# Mutating a helical minibinder against an Endozoicomonas DUF5615 protein

Target, a DUF5615 domain-containing protein from Endozoicomonas (possibly a single domain of it): MMLLLDENLSPKLVARINNTYPGSLHVLHSKLDNSPDIEIWCYAKKHQMTIVTKDKDFLHYATQYGYPPKLVYLTTGNVKLAVIESILVENEAIIKSFIKRDEGVLKIG

Starting minibinder, 93 residues: MSEKEKRDWYLEQFLLIITYYVLEDTKDSKNKKFKEAYVEAKKKGEAAGEKAKKEDKSAEELQAELSAELNKFVKAMDELEEEEEKLNKLLNQ

This is the structural model for those sequences.
């Protein structure tokens, strides 16, 4: 399962979660860091990636367009990289289960 | 995408990941050692890409090799950060 991390998350997370989520990317790695959110949405759909974000704008896209892509919405606020890393790694089973369910949004935090 | 296009894509992503990793760390005082770790990971990733082309490996096989190299890179970066922290602690005693 591949994650696409939005601009409000550190790009270092991709490498640090690689054991758990190999093939994951940040918007910088996909050259999407200056792209409108709709282009990021379409990229995740095309590449079968799950978006991980703190940005409510992606919740609006999930409501309007449904899934795919699926969305992991973080409600953690401004926390250290290590905290986000721990959340994603420790919730691997929950996130993988969510991918198989008939739901478009998983809120964590 | 063809297998060749998938291999090229995985290598490009690997290179961008390690590049942006090091760029976020360039504010630290030990820039040279972090750059050396980057150069080694880049060399290993590019060699894996060339080997995959010569041996006609699947894109999935290349991705697995690059994933292993990415884990080695993260470990090397963590070790360098630990060394820097120990040195700073000694200097501030």
């Amino acid at each position: 399962m591949m994650l696409l991390l939005d601009e409000n998350l550190s790009p270092k997370l991709v490498a640090r979660i690689n054991n758990t989520y190999p093939g994951s990317l940040h918007v910088l790695h996909s050259k999407l860091d200056n792209s409108p959110d709709i282009e990021i949405w379409c990229y995740a759909k095309k590449h079968q990636m799950t978006i991980v974000t703190k940005d409510k704008d992606f919740l609006h896209y999930a409501t309007q367009y449904g899934y795919p892509p699926k969305l992991v919405y973080l409600t953690t606020g401004n926390v250290k990289l290590a905290v986000i890393e721990s959340i994603l790694v420790e919730n691997e089973a929950i996130i993988k289960s969510f991918i198989k369910r008939d739901e478009g949004v998983l809120k964590i935090g | 995408m063809s297998e060749k296009e998938k291999r090229d894509w995985y290598l490009e992503q690997f290179l961008l990941i390690i590049t942006y990793y090091v760029l976020e760390d360039t504010k630290d005082s030990k820039n040279k050692k972090f750059k050396e770790a980057y150069v080694e990971a880049k060399k290993k990733g590019e060699a894996a890409g060339e080997k995959a082309k010569k041996e006609d490996k699947s894109a999935e096989e290349l991705q697995a090799e690059l994933s292993a190299e990415l884990n080695k890179f993260v470990k090397a970066m963590d070790e360098l950060e630990e060394e820097e922290e120990k040195l700073n602690k000694l200097l501030n005693q």

All structures and binding effects described here were computed rather than measured.

The site centred on a target helix presenting Pro11, Lys12, Val14, Ala15, Arg16, Asn18 and Asn19. Nearby lay a loop carrying Leu25 and a helical stretch carrying Leu28 and His29.

Helix 1 of the starting binder lay across this surface. Its Trp9 and Gln13 rested on target Leu25, its Leu16 and Tyr20 met target His29 and Leu28 respectively, and its Ile17 and Tyr21 covered the area around target Ala15. Further along, binder Glu24 and Asp25 reached target Lys12. From helix 3, Ser67 and Asn71 hydrogen-bonded to the target asparagines, Leu70 and Val74 touched target Ala15, and Asp78 paired with target Arg16.

## D78Q

The D78Q mutation in helix 3 was predicted to be harmless, with no real change either way. Neutral glutamine gave up the salt bridge to target Arg16 and only grazed that residue and target Glu85. However, binder Glu81 picked up salt bridges to target Lys12 and Arg16, and binder Val74 settled against the arginine, which may have covered the loss. The starting design remained the running best.

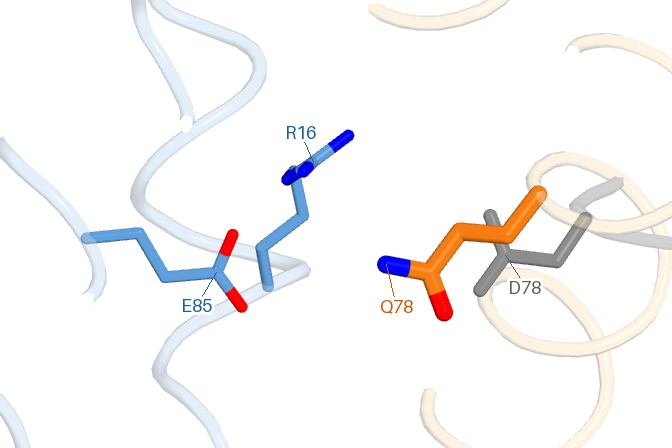
D78Q near target Arg16 and Glu85, with the old side chain in gray, the new one in orange and target residues in blue. Dashes in these pictures mark polar contacts in a single prediction; the text follows the consensus of the predictions, so the two can differ.

## Y21E

Y21E, in helix 1, was predicted to be very harmful and was dropped. The tyrosine had lain against target Lys12 and Ala15 while hydrogen-bonding to Arg16. Glutamate might look like a match for those basic neighbours, but it has no broad ring to cover the surface between them. The mutant could not be placed reliably on the target, so this explanation rests on the old contacts alone.

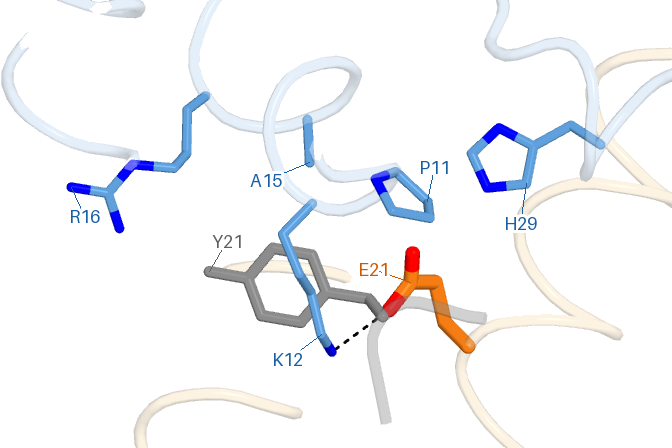
Y21E with target Pro11, Lys12, Ala15, Arg16 and His29.

## D25S

D25S was predicted to be helpful and became the running best. At this helix 1 position, a salt bridge to target Lys12 turned into a hydrogen bond from the serine, and the lysine paired with binder Glu81. Target Pro11 also exchanged its contact with binder Glu24 for one with binder Tyr20. The gain may have come from this rearrangement as much as from the serine itself.

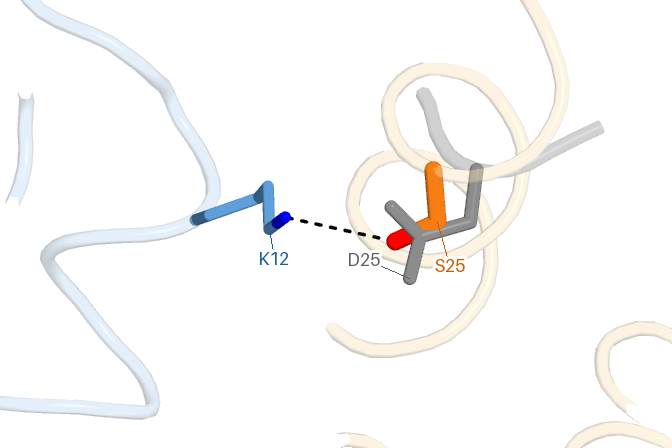
D25S beside target Lys12.

## Q13R

Adding Q13R was predicted to be helpful too, and it was carried forward with D25S. The glutamine in helix 1 had simply leaned on target Leu25. Arginine kept that contact, extended over target Gly23, and hydrogen-bonded to target Asn18 and the backbone of Ser24.

Its length and its several hydrogen-bond donors probably let it span the target's helix and loop. That apparently outweighed losses elsewhere, including a salt bridge from binder Glu12 to target Lys31.

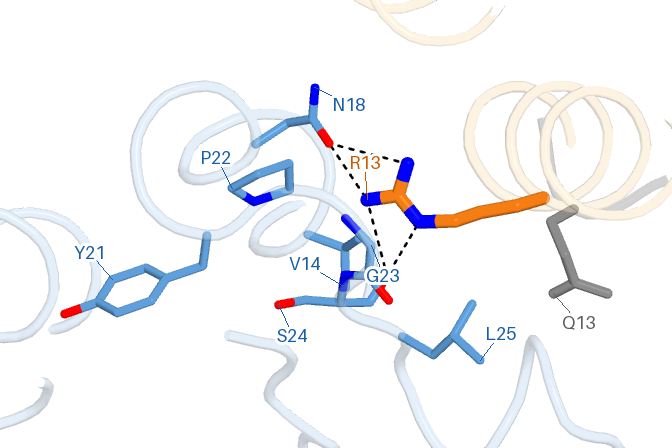
Q13R with target Val14, Asn18 and the loop from Tyr21 to Leu25.

## L70Y

The L70Y mutation was predicted to be harmful and was not kept. From helix 3, tyrosine touched target Ala15 and Asn18, just as leucine had. Elsewhere, binder Leu16 lost target His29, while binder Tyr21 gained packing against target Arg16. The larger ring may have disturbed the seating of the helices, but the contacts gave no clear cause.

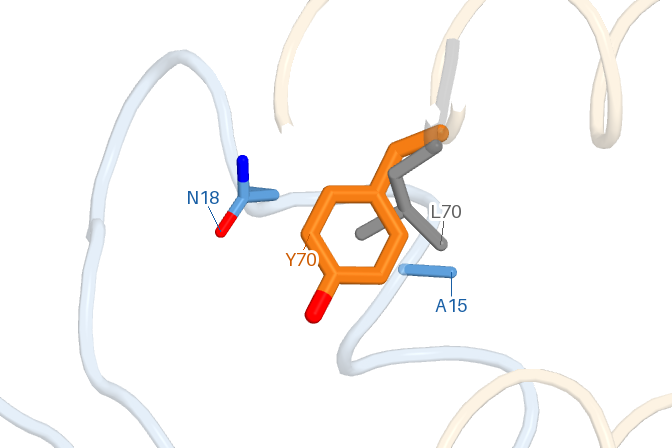
L70Y against target Ala15 and Asn18.

## I17T, L70I and E84D

Together, I17T, L70I and E84D were predicted to be harmful, so the running best stood. Binder Ile17 had touched target Val14, Ala15 and His29, whereas the smaller, more polar threonine reached only Ala15. Binder Ile70 kept the leucine's partners, and position 84 had no lasting target contact in either form. Thinner packing at 17 was a plausible cause, though it could not be separated from the other mutations.

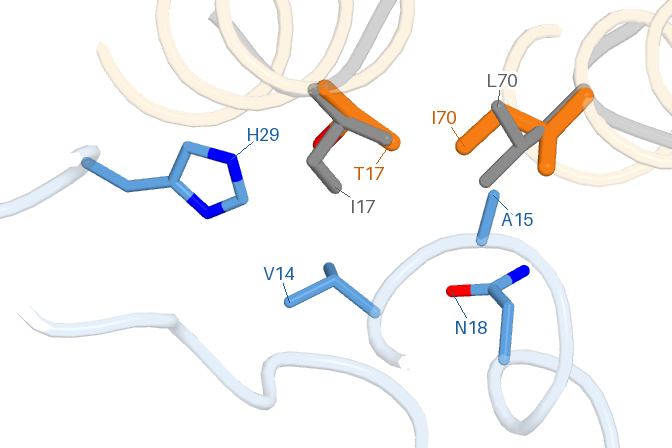
I17T and L70I with target Val14, Ala15, Asn18 and His29.

## Y21E on the D25S and Q13R background

Tried on the newer running best, Y21E was again predicted to be very harmful and was discarded. The glutamate only brushed target Lys12 and His29, and the binder shifted. Its Ile17 moved from target Ala15 to Leu25, its Leu70 also left Ala15, and its Trp9 reached target Met2 and Met49. This suggested that the tyrosine helped hold the whole binder in register.

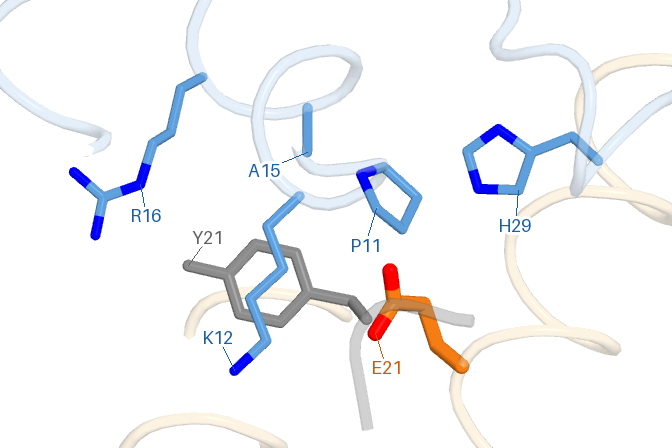
Y21E on this background, with target Pro11, Lys12, Ala15, Arg16 and His29.

## Q63V

Q63V was predicted to be harmless but brought no gain, and it was not adopted. Binder Gln63 had only skimmed Pro22 and Gly23 of the target loop, and valine made no persistent contact. There was apparently little to lose at this edge of the interface.

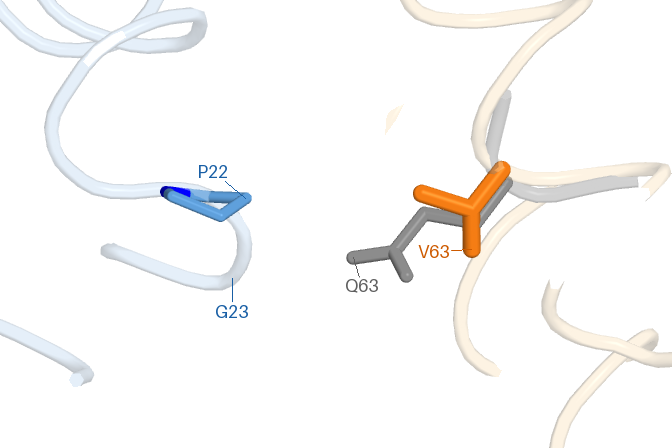
Q63V near target Pro22 and Gly23.

## Y21Q, S25D and Q63L

The combination of Y21Q, S25D and Q63L was predicted to be severely harmful and was rejected. Binder Gln21 kept just a glancing contact with target Lys12, and the restored Asp25 did not recover its salt bridge. Binder Leu63 did settle on target Pro22, but binder Ile17 again slipped from target Ala15 to Leu25. The resemblance to Y21E pointed to the missing ring, although undoing D25S may also have contributed.

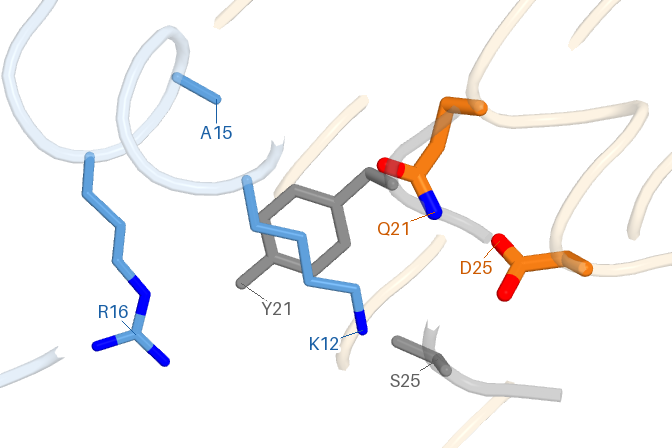
Y21Q and S25D with target Lys12, Ala15 and Arg16.

## W9M, E24W and L70S

A very harmful effect was predicted for W9M, E24W and L70S, and none was kept. In the running best, Trp9 had met target Leu25, Glu24 had met target Lys12, and Leu70 had covered target Ala15 and Asn18. The mutant had no dependable placement, so its new contacts were unknown. Lost hydrophobic surface at 9 or 70, or added bulk at 24, could each have played a part.

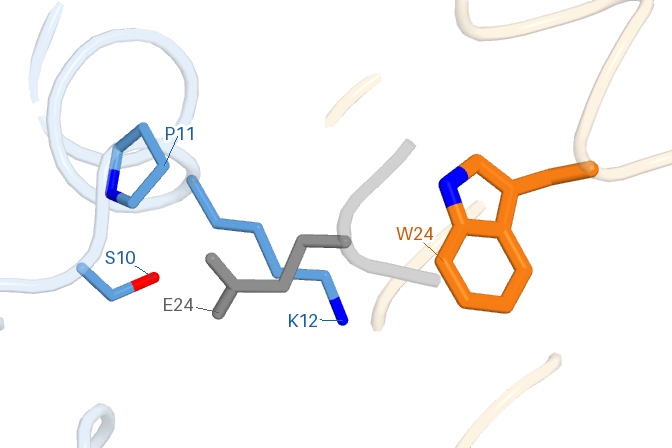
E24W, with the mutant laid onto the earlier design's pose, near target Ser10, Pro11 and Lys12.

## R13I, L16A and Y20D

R13I, L16A and Y20D, all in helix 1, were predicted to be strongly harmful and were set aside. Binder Ile13 retained target Leu25 but none of the arginine's hydrogen bonds, and binder Ala16 scarcely reached target His29. Binder Asp20 hydrogen-bonded to that histidine but lost the tyrosine's contact with target Leu28. With successive helical turns all losing contacts, no single mutation could be blamed.

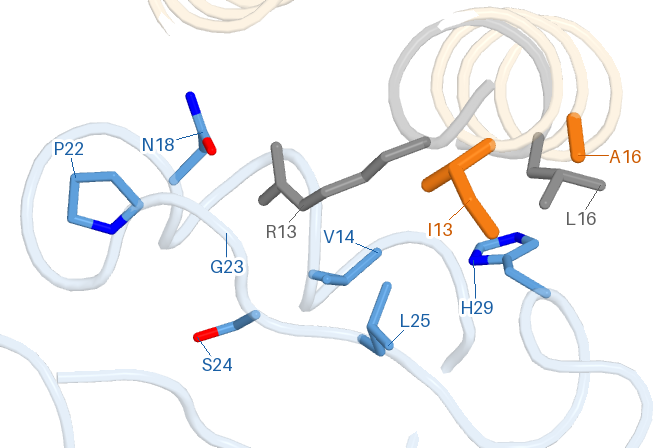
R13I and L16A with target Val14, Asn18, Pro22 to Leu25, and His29.

## I17Y

The prediction for I17Y was harmless, about level with the running best, which stayed in place. Tyrosine kept the isoleucine's contacts with target Val14, Ala15 and His29, added Asn18, and hydrogen-bonded to the target backbone at Gly23 and Ser24.

Meanwhile, binder Arg13 lost its bonds to target Asn18 and Ser24 and turned to the Gly23 backbone, and binder Trp9 left target Leu25. The tyrosine and arginine seemed to compete for the same partners, so gains and losses may have cancelled.

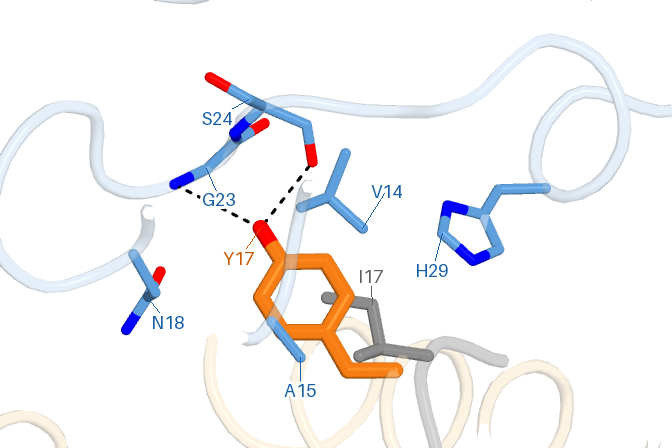
I17Y with target Val14, Ala15, Asn18, Gly23, Ser24 and His29.

## L16N

L16N was also predicted to be harmless, with no advantage to carry forward. Like leucine, asparagine lay against target His29, and it added a hydrogen bond to that residue's backbone. The polar interaction may have made up for the loss of hydrophobic character.

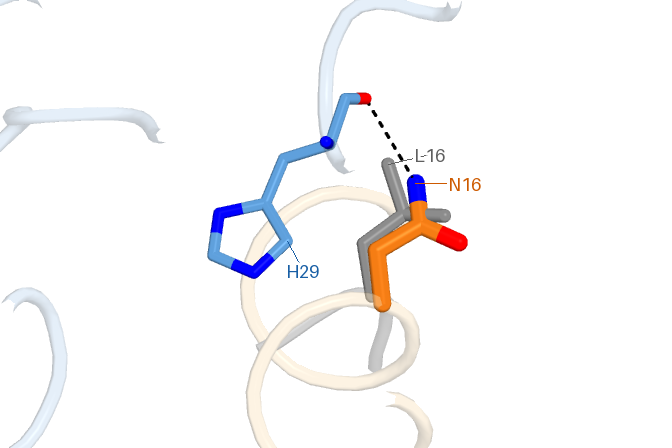
L16N beside target His29.

## Y10N, K30P and Q63A

As a set, Y10N, K30P and Q63A were predicted to be helpful, and this mutant became the running best. Binder position 10, in helix 1, and position 30, in a loop, had no stable target contact before or after. Alanine at 63 removed the glutamine's faint touch on target Pro22 and Gly23.

Elsewhere, binder Ser67 gained a hydrogen bond to target Asn19, and binder Ile17 lost target His29. These contacts did not readily explain the gain. Proline might have stiffened the loop, but none of these mutations was tested alone.

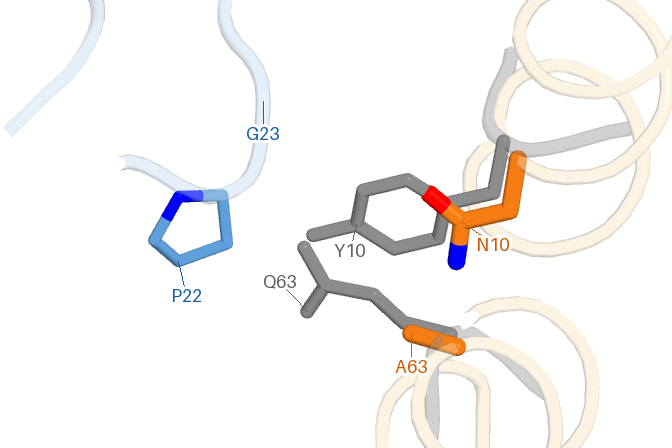
Q63A and Y10N, shown with target Pro22 and Gly23.

## R13L, L16A and N88E

R13L with L16A and N88E was predicted to be very harmful, leaving the running best unchanged. Binder Leu13 touched target Leu25 and His29 but could not replace the arginine's hydrogen bonds. Binder Ala16 hardly met target His29, and binder Tyr20 lost it. Position 88 made no regular target contact either way, so the helix 1 mutations were the likelier causes.

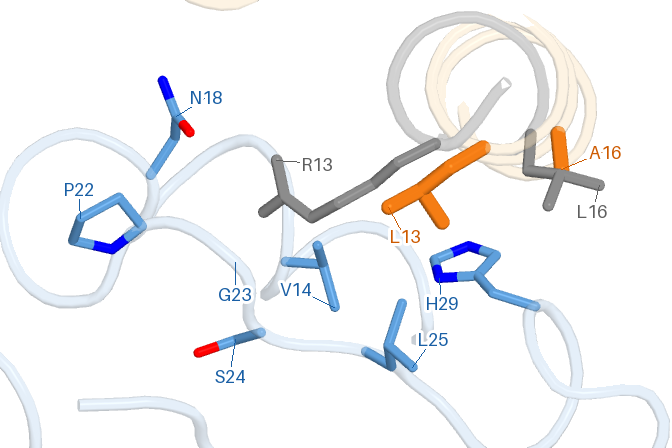
R13L and L16A with target Val14, Asn18, Pro22 to Leu25, and His29.

## I17V

I17V was predicted to be harmless, making too little difference to be kept. Although a carbon smaller, valine still covered target Val14 and Ala15, and it also touched His29. Valine is close to threonine in shape, which hinted that polarity, or the accompanying mutations, had mattered more than size in the earlier I17T mutant.

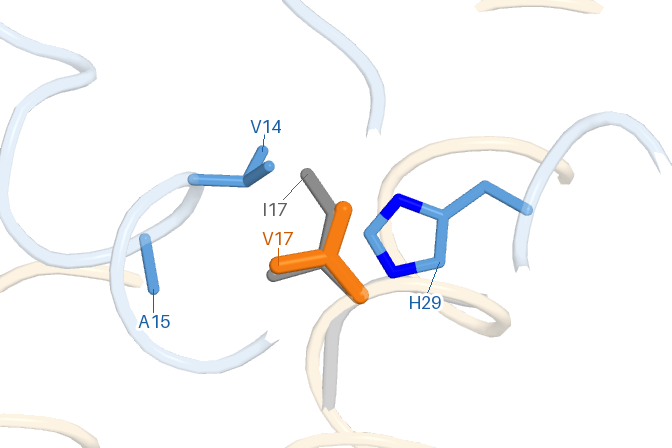
I17V with target Val14, Ala15 and His29.

## W9I, R13H and N71K

Combining W9I, R13H and N71K was predicted to be highly harmful, and the mutant was dropped. Binder Ile9 no longer reached target Leu25. Binder His13 touched that leucine but lost target Asn18, Gly23 and Ser24. In helix 3, Lys71 only grazed target Asn19, to which the asparagine had hydrogen-bonded, and binder Ser67 lost its bond there too. The damage may thus have been spread over both helices.

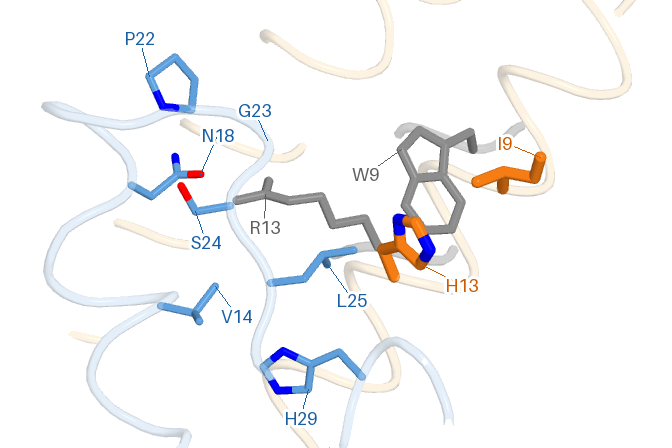
R13H and W9I with target Val14, Asn18, Pro22 to Leu25, and His29.

## R13I

On its own, R13I was predicted to be harmful, so the arginine stayed. Isoleucine held on to target Leu25 but lost target Gly23 and the hydrogen bonds to Asn18 and Ser24. This supported the idea that position 13 needed polar reach as well as packing. The penalty was smaller than when L16A and Y20D came with it, suggesting that those added a cost, although the backgrounds differed.

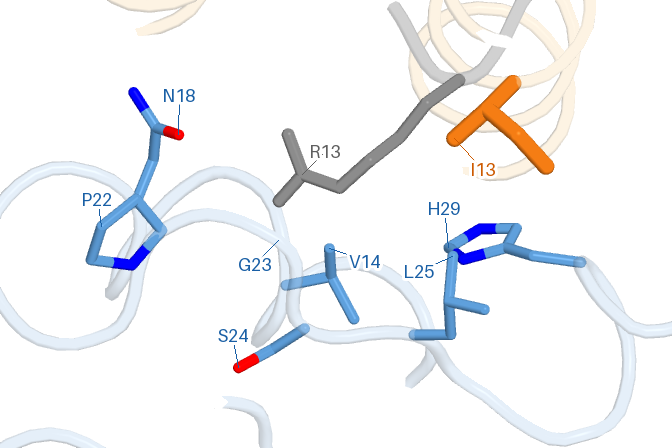
R13I with target Val14, Asn18, Pro22 to Leu25, and His29.

## Y20R, S67H and L70M

Y20R, S67H and L70M were jointly predicted to be very harmful and were not retained. Yet each new side chain kept its target partners: Arg20 lay on Leu28 and His29, His67 hydrogen-bonded to Asn18 and Asn19, and Met70 touched Ala15 and Asn18. Binder Leu16 lost target His29, but binder Ile17 gained it. The contacts did not account for so large a drop.

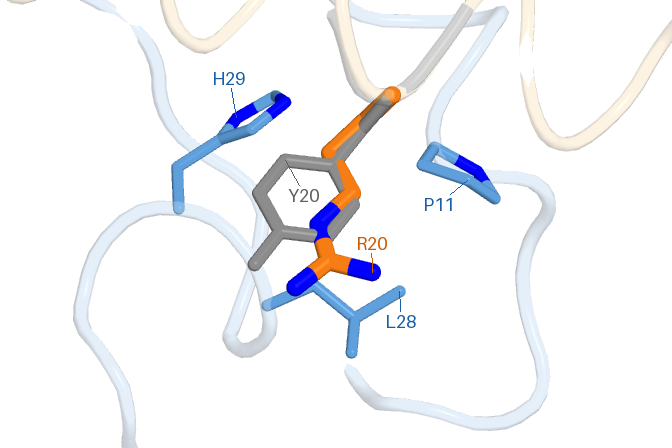
Y20R with target Pro11, Leu28 and His29.

## The design with Y10N, Q13R, D25S, K30P and Q63A

The overall best design: MSEKEKRDWNLERFLLIITYYVLESTKDSPNKKFKEAYVEAKKKGEAAGEKAKKEDKSAEELAAELSAELNKFVKAMDELEEEEEKLNKLLNQ

It carried Y10N, Q13R, D25S, K30P and Q63A, and it was predicted to bind far better than the starting design, with a confidently modelled interface.

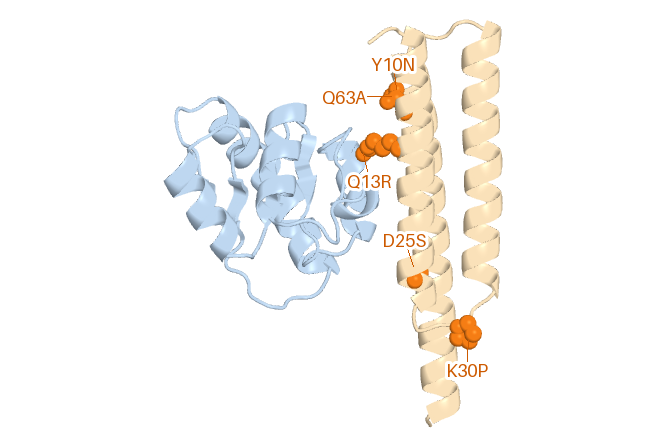
The whole final complex, with the target in pale blue, the binder in pale orange and the side chains that differ from the start as orange spheres.

## What this target wants from a binder

The predictions most clearly favored arginine at binder position 13 and tyrosine at 21. The arginine linked target Asn18 to the loop backbone at Ser24, while the tyrosine covered target Lys12 and Ala15 and hydrogen-bonded to Arg16. Shorter or purely hydrophobic residues at 13 were disfavored, as was every mutant that removed the ring at 21, even when it offered a complementary charge.

Between them, binder position 17 accepted isoleucine, valine or tyrosine, all of which covered target Val14 and Ala15. Position 16 accepted leucine or asparagine against target His29. On helix 3, the predictions favored keeping Leu70 over target Ala15 and Asn18, though only tyrosine was compared with it in isolation. Binder Trp9, Tyr20, Glu24, Ser67 and Asn71 were changed only in combinations predicted to be harmful, so keeping them is prudent but their individual worth is unresolved.

Around target Lys12 and Arg16, individual salt bridges were replaceable. The predictions preferred serine to aspartate at binder position 25 and tolerated glutamine at 78, in both cases with binder Glu81 supplying a negative charge. Overall, they favored close cover of target Ala15 and a long hydrogen-bond donor reaching the neighbouring loop, and they disfavored giving up either.